Interviewer: The target is a bacterial DNA polymerase beta, with this sequence: MKEFDTTNNKILDELVRRILKVVKPKRLILFGSAARGEMNSESDLDILVVMPDGIHRRRTAQTIYRSLTGLGMAKDIIVVTETDVKEHGANTSLVLYPALREGKELYYATG

The starting binder is a nanobody, numbered sequentially along its chain: QVQLQESGGGLVQAGGSLRLSCAASGNIFSYSPMGWYRQAPGKEREFVAAIHGSTITDYADSVKGRFTISRDNAKNTVYLQMNSLKPEDTAVYYCASGGPRYWGQGTQVTVSS

Modelled complex:
Amino acid sequence: MKEFDTTNNKILDELVRRILKVVKPKRLILFGSAARGEMNSESDLDILVVMPDGIHRRRTAQTIYRSLTGLGMAKDIIVVTETDVKEHGANTSLVLYPALREGKELYYATG
Amino acid sequence: QVQLQESGGGLVQAGGSLRLSCAASGNIFSYSPMGWYRQAPGKEREFVAAIHGSTITDYADSVKGRFTISRDNAKNTVYLQMNSLKPEDTAVYYCASGGPRYWGQGTQVTVSS
């Protein structure tokens, strides 16, 4: 097993743990270059956060960014709702489309 | 691209234990959530347990305290330890991965009274 893969899993575990401390998402999806295995010291972590309807997207994103301070990697956090996914998830003009189709699930709520 | 193979099912008396295994193969994302679902005759498939990453677990209320999910990432395998089995636990148990995106074929668990 490669050292890089083990290190990435520790970073992802900490990222997920921090997010779950501050919000209750339905799904967390890794996308972009990191999801394609191209993660390095210059890579962004592109995370799609699917929240229940009724939350404030911007405020939620700010809360998540604060919880990730000091993680050591650049982060791009995109917050959407379940309705956003349902209504816009097939729209090929949106970043949501490739994230949902090609992204890798980090977490999903079961309730 | 991911194939899941369950094993460990069988017939057991009420109060007994079984350990299910699910081996993953193919193009595996080692952090992918993995879990167990079950379907009893005449019922819809229901969630049993999930593990996200290495430490984050979740359980259906009906199995909390009796079932334990774990994973061995070196073997790409997830386990379900089922203790204090009841006839109500009788079902086909399915392994799932990726949110879930991938499913196994299922393994039968039958708990006799």

Designer: All structures and binding effects here are computed predictions, not measurements.

Interviewer: What do S30D in the binder's CDR1 loop and G53H in CDR2 do to binding?

Designer: They sharply weaken predicted binding, so the starting design remains the baseline. There, S30 hydrogen-bonds to target N9, and G53 grazes target D13. The candidate has no reliable modelled placement. Histidine may fit poorly against the target's helix, but the new charge at 30 could also be responsible.

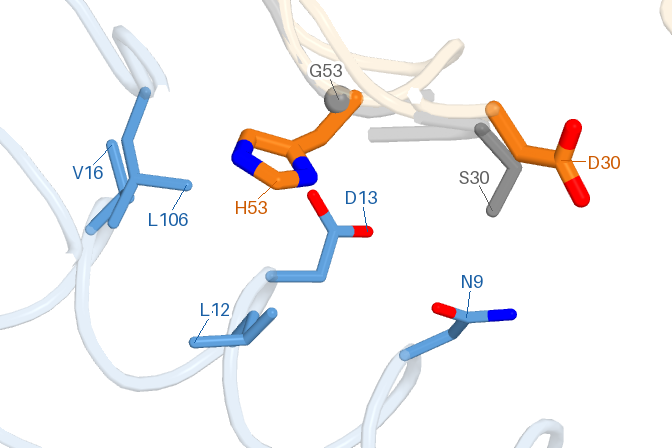
G53H and S30D near target N9 and D13, with old side chains gray, new ones orange and target residues blue. Here and below, any dashes link polar atoms that lie close in one sampled model; only those that persist from model to model count as bonds in the text.

Interviewer: Would F29N in CDR1 with H52F in CDR2 tighten or loosen the grip on the target?

Designer: Neither, according to the prediction, so the baseline stays. F29 rests against target K104 and L106, whereas the smaller, polar asparagine only brushes K104. Phenylalanine at 52 keeps histidine's contacts with target Y107 and Y108 and adds T110, while binder Y31 loses target V16. Gains and losses may cancel.

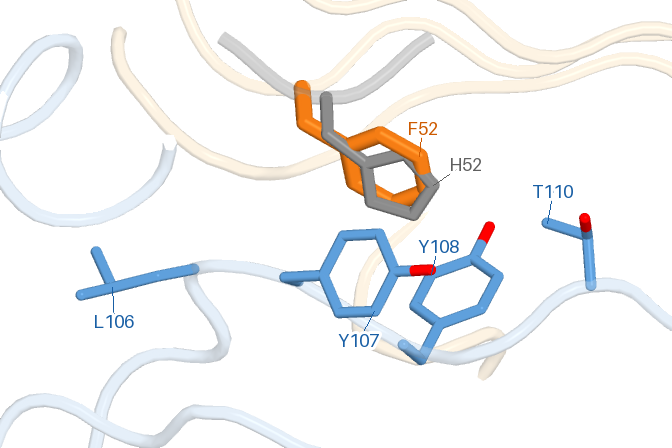
H52F beside target Y107, Y108 and T110.

Interviewer: What happens to affinity when H52F comes with F29Y instead?

Designer: Predicted affinity rises greatly, and this becomes the baseline. Y29 keeps target K104 and trades packing on L106 for a hydrogen bond to the E105 backbone. Binder P33 also loses target L106, while F52 lies against target Y107 and Y108, as histidine does. Only position 29 differs from the previous candidate, so tyrosine clearly beats asparagine, perhaps because it offers both a ring and a far-reaching hydroxyl.

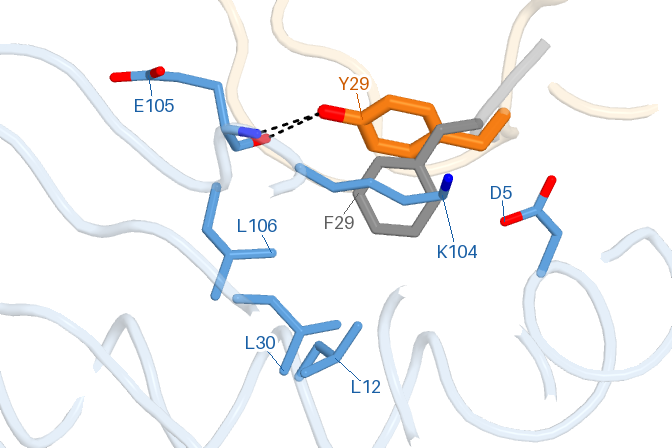
F29Y beside target K104, E105 and L106.

Interviewer: Do Y29V and F52V make this a better binder?

Designer: No, a far worse one in the model, and neither is kept. Y29's contacts with target K104 and E105, and F52's with Y107 and Y108, give way to an uncertain binding arrangement. Valine is hydrophobic, but may be too short to replace one or both rings.

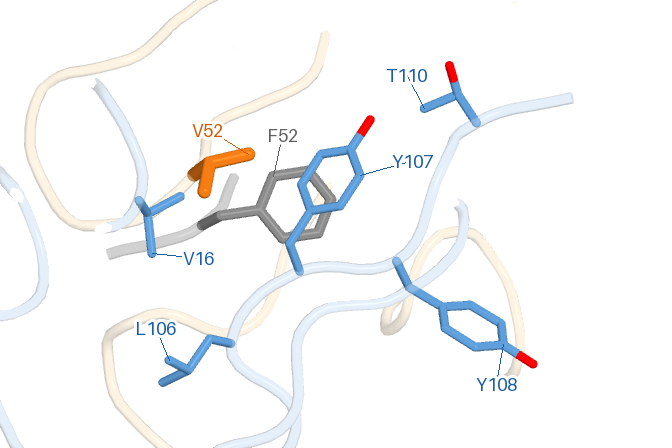
F52V near target L106, Y107 and Y108.

Interviewer: What do T55L and D58T, both in CDR2, do to binding?

Designer: Nothing notable; predicted binding holds steady, as does the baseline. Position 55 exchanges a hydrogen bond to target R17 for packing against D13. Threonine at 58 preserves aspartate's hydrogen bond to target T110, and binder S54 gains one to target D13. Neither the bond to R17 nor the charge at 58 seems essential.

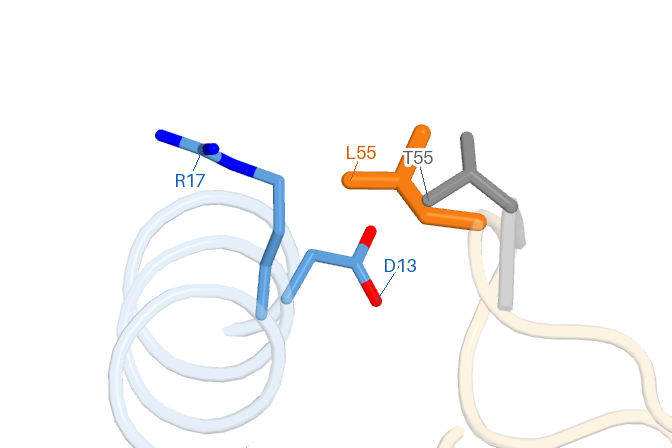
T55L with target D13 and R17.

Interviewer: Would Y29F with F52Y tighten or loosen the grip?

Designer: Loosen it considerably, the model suggests, so both are dropped. Without its hydroxyl, residue 29 loses the bond to target E105, though it keeps K104 and regains L106. Y52 retains the ring contacts and adds a hydrogen bond to the target Y108 backbone. Binder P33 recovers target L106, and binder S54 bonds to target D13. With so much gained, the contacts don't readily explain the decline.

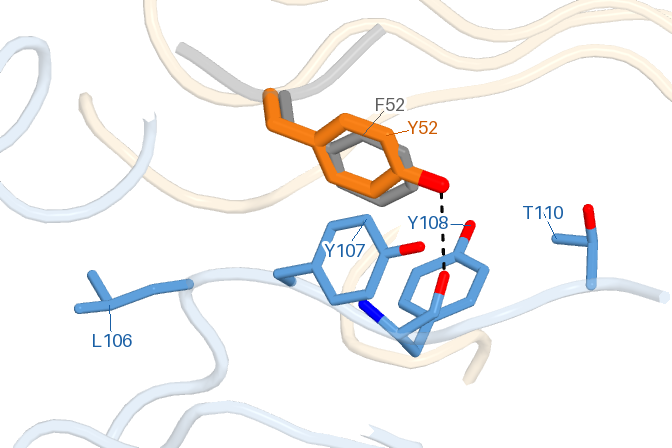
F52Y alongside target Y107 and Y108.

Interviewer: What happens to affinity with S30P in CDR1 and I56V in CDR2?

Designer: Computed affinity falls, and the baseline stands. Proline lacks the hydroxyl of serine and loses its hydrogen bond to target N9. I56 touches target V16 and R17, but the shorter valine reaches only R17. Binder Y31 also loses target V16 and hydrogen bonds to L12 and D13, although binder S54 gains one to D13. Either replacement could loosen the fit along this helix.

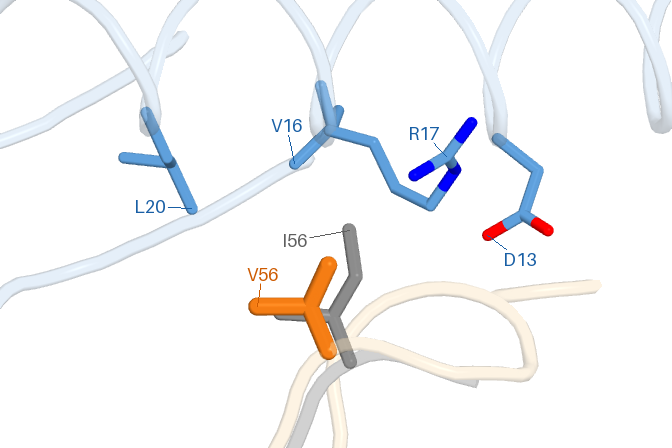
I56V near target V16, R17 and L20.

Interviewer: Do S54Y and T55I in CDR2 make this a better binder?

Designer: Yes, they are predicted to, and both enter the baseline. Y54 keeps its backbone hydrogen bond to target D13 and adds packing against N9. I55 gives up threonine's bond to target R17 and leans on D13. Broader coverage of the helix may outweigh the losses elsewhere: binder Y29 and S30 no longer bond to target E105 and N9, and binder Y31 leaves target V16.

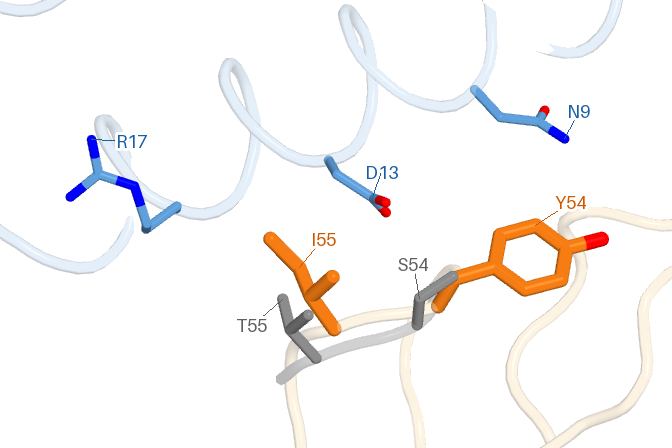
S54Y and T55I with target N9, D13 and R17.

Interviewer: What do A50M and F52Y in CDR2 do to binding?

Designer: They weaken modelled binding severely and are not kept. In the baseline, A50 skims target Y108 and T110, while F52 sits against both and Y107. The candidate has no dependable pose. Methionine may crowd that area, though tyrosine at 52 has now featured in two poor pairs.

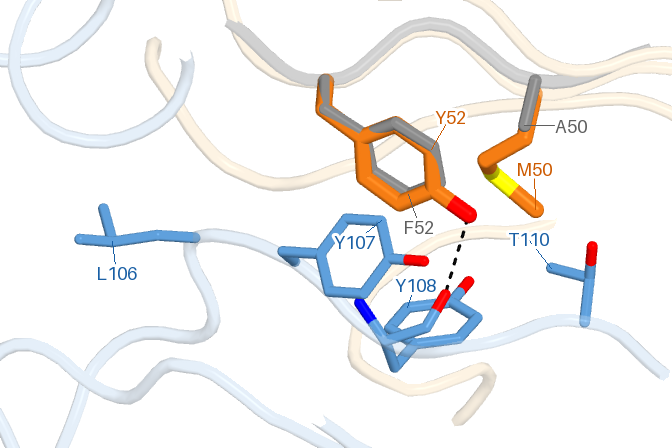
F52Y and A50M near target Y107, Y108 and T110.

Interviewer: Would F52I with P100G in CDR3 tighten or loosen the grip?

Designer: The expected grip is much looser, so the baseline is unchanged. Binder F52 and P100 both press against target Y108, and without them the model cannot settle on a placement. Isoleucine lacks a flat aromatic face and glycine makes a loop more flexible, so the pair may undermine the same patch from two loops.

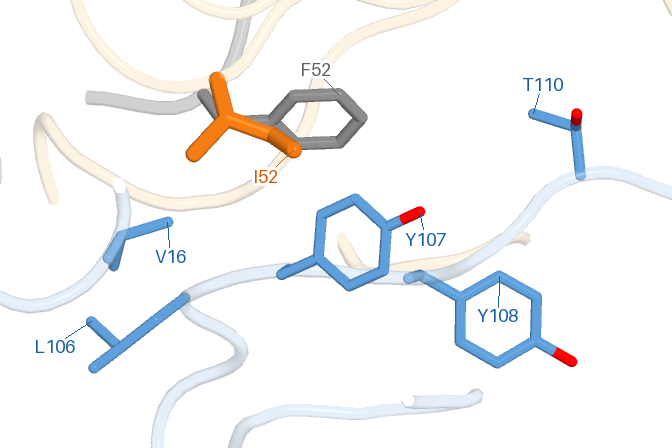
F52I beside target L106, Y107 and Y108.

Interviewer: What happens to affinity when G53R and P100I are introduced?

Designer: Predicted affinity falls steeply, and both are discarded. G53's light touch on target D13 and P100's packing on Y108 have no trustworthy counterparts in this candidate. Arginine could in principle pair with the aspartate, but it may be too long for the space, or isoleucine may distort CDR3.

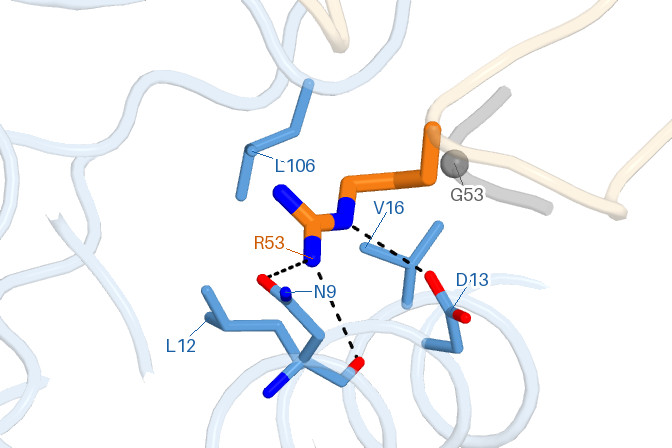
G53R near target L12, D13 and V16.

Interviewer: Do Y29D and I56W make this a better binder?

Designer: No, a much worse one by prediction, and the baseline holds. Y29 lies against target K104, and I56 now meets target V16, R17 and L20. The new contacts are too uncertain to describe. A negative charge near the lysine may be a poor substitute for ring packing, and tryptophan may be too bulky against the helix.

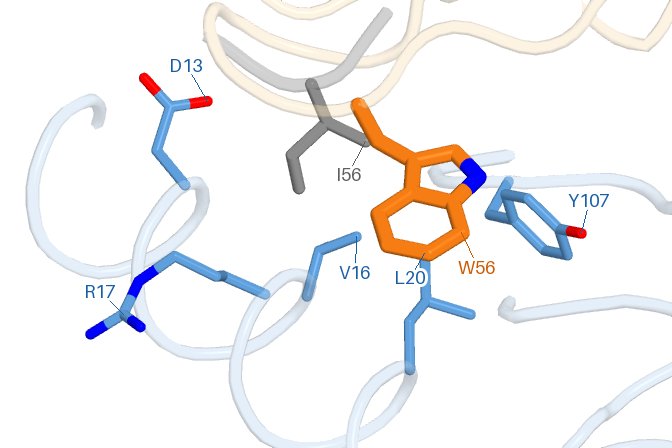
I56W with target V16, R17 and L20.

Interviewer: What do S32L in CDR1 and G53N do to binding?

Designer: They greatly weaken computed binding, so neither carries forward. S32 brushes target E105, while leucine finds no consistent partner. N53 makes fuller contact with target D13 than glycine does. Binder Y31 gains target K104 but loses N9 and its bonds to the L12 and D13 backbone. That shift might be costly, yet binder Y29 and S30 recover their hydrogen bonds, leaving the cause unclear.

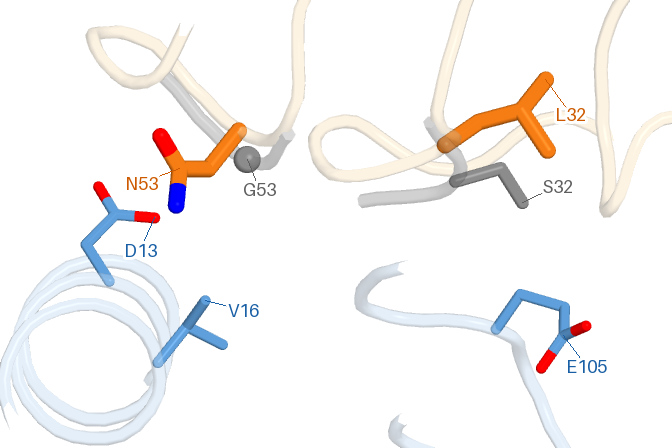
G53N and S32L with target D13, V16 and E105.

Interviewer: Would Y31L in CDR1 with I56D tighten or loosen the grip?

Designer: Loosen it drastically in the model, so the baseline remains. Y31 packs against target N9, L12, D13 and L106 and hydrogen-bonds to the helix, which a leucine side chain cannot do. Aspartate at 56 puts a charge where isoleucine meets the target's nonpolar V16 and L20. No convincing pose emerges, and either change could account for that.

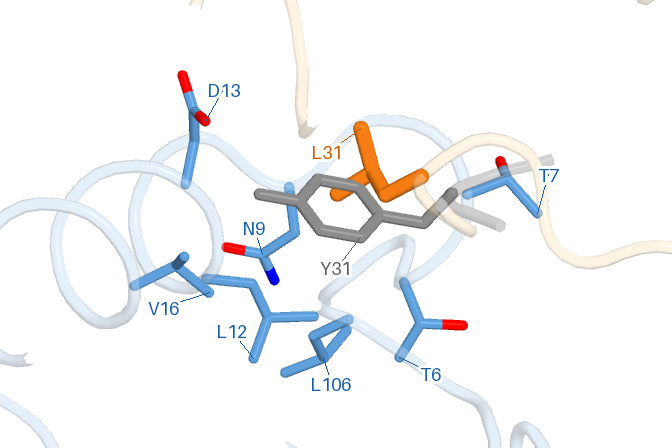
Y31L among target N9, L12, D13 and L106.

Interviewer: What happens to affinity with Y29N and F52A?

Designer: Expected affinity drops a long way, and the pair is set aside. It removes the ring against target K104 and the ring against Y107, Y108 and T110, leaving the binder's position unresolved. These smaller side chains probably cover too little of the target's strand.

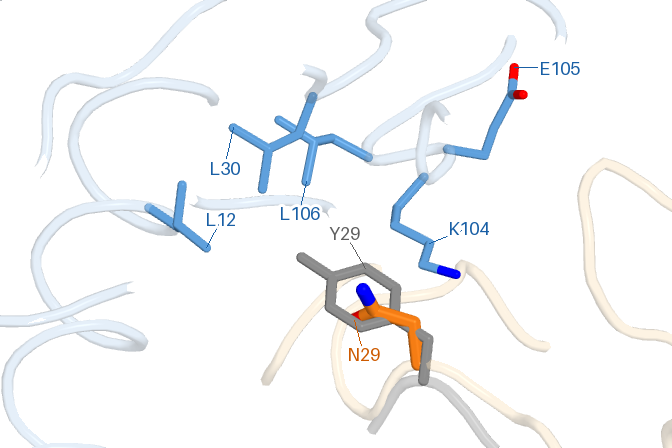
Y29N, laid onto the earlier design's pose, near target K104, E105 and L106.

Interviewer: Do S30E and G53V make this a better binder?

Designer: Yes, predicted binding improves, and this becomes the baseline. S30 has no stable contact beforehand, and glutamate only grazes target N9. Where glycine hardly reaches target D13, V53 nestles against L12, D13, V16 and L106, bridging helix and strand. Binder Y29 packs against target E105 and regains the backbone bond. Binder Y31 gains target L30 but loses N9 and its bonds to the L12 and D13 backbone, so those seem dispensable. Valine plausibly fills a small hydrophobic hollow, though its effect is not isolated from that of S30E.

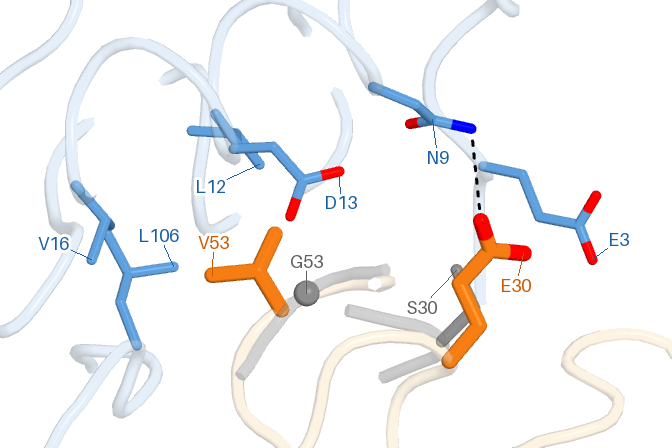
G53V and S30E with target N9, L12, D13, V16 and L106.

Interviewer: Which design is best overall?

Designer: The one carrying F29Y, S30E, H52F, G53V, S54Y and T55I. It is predicted to bind far better than the start, with a confidently modelled interface. Its sequence is: QVQLQESGGGLVQAGGSLRLSCAASGNIYEYSPMGWYRQAPGKEREFVAAIFVYIITDYADSVKGRFTISRDNAKNTVYLQMNSLKPEDTAVYYCASGGPRYWGQGTQVTVSS

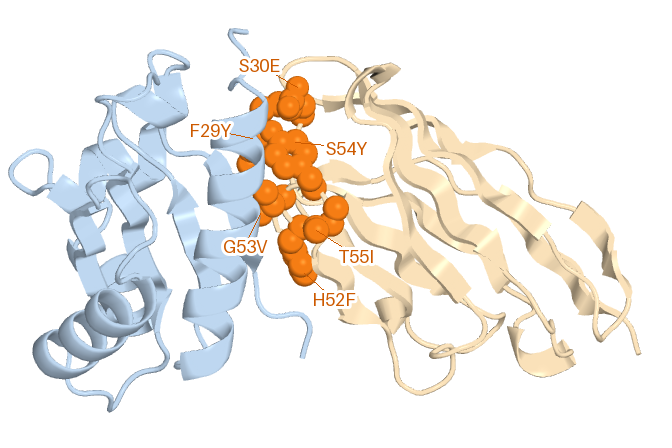
The whole final complex, with the target pale blue, the binder pale orange and side chains that differ from the start as orange spheres.

Interviewer: What does this target want from a binder?

Designer: The predictions favor aromatic rings along the target's strand: tyrosine at binder 29 against target K104 and E105, with a hydrogen bond to the backbone, and phenylalanine at 52 against target Y107, Y108 and T110. Binder Y31 spans target L12, L30, K104 and L106. In support, binder P33 and P100 meet target Y108, while framework F47 and a hydrogen-bonding residue at 58 meet target T110.

Toward the helix, they favor a compact hydrophobic valine at binder 53, tyrosine at 54 against target N9, and isoleucines at 55 and 56 covering target D13, V16 and R17.

They disfavor candidates that remove the rings at binder 29, 31 or 52, put tyrosine at 52, place histidine, arginine or asparagine at 53, or replace I56 or P100. Because replacements come in pairs, these warnings are firmer for the combinations than for any single residue.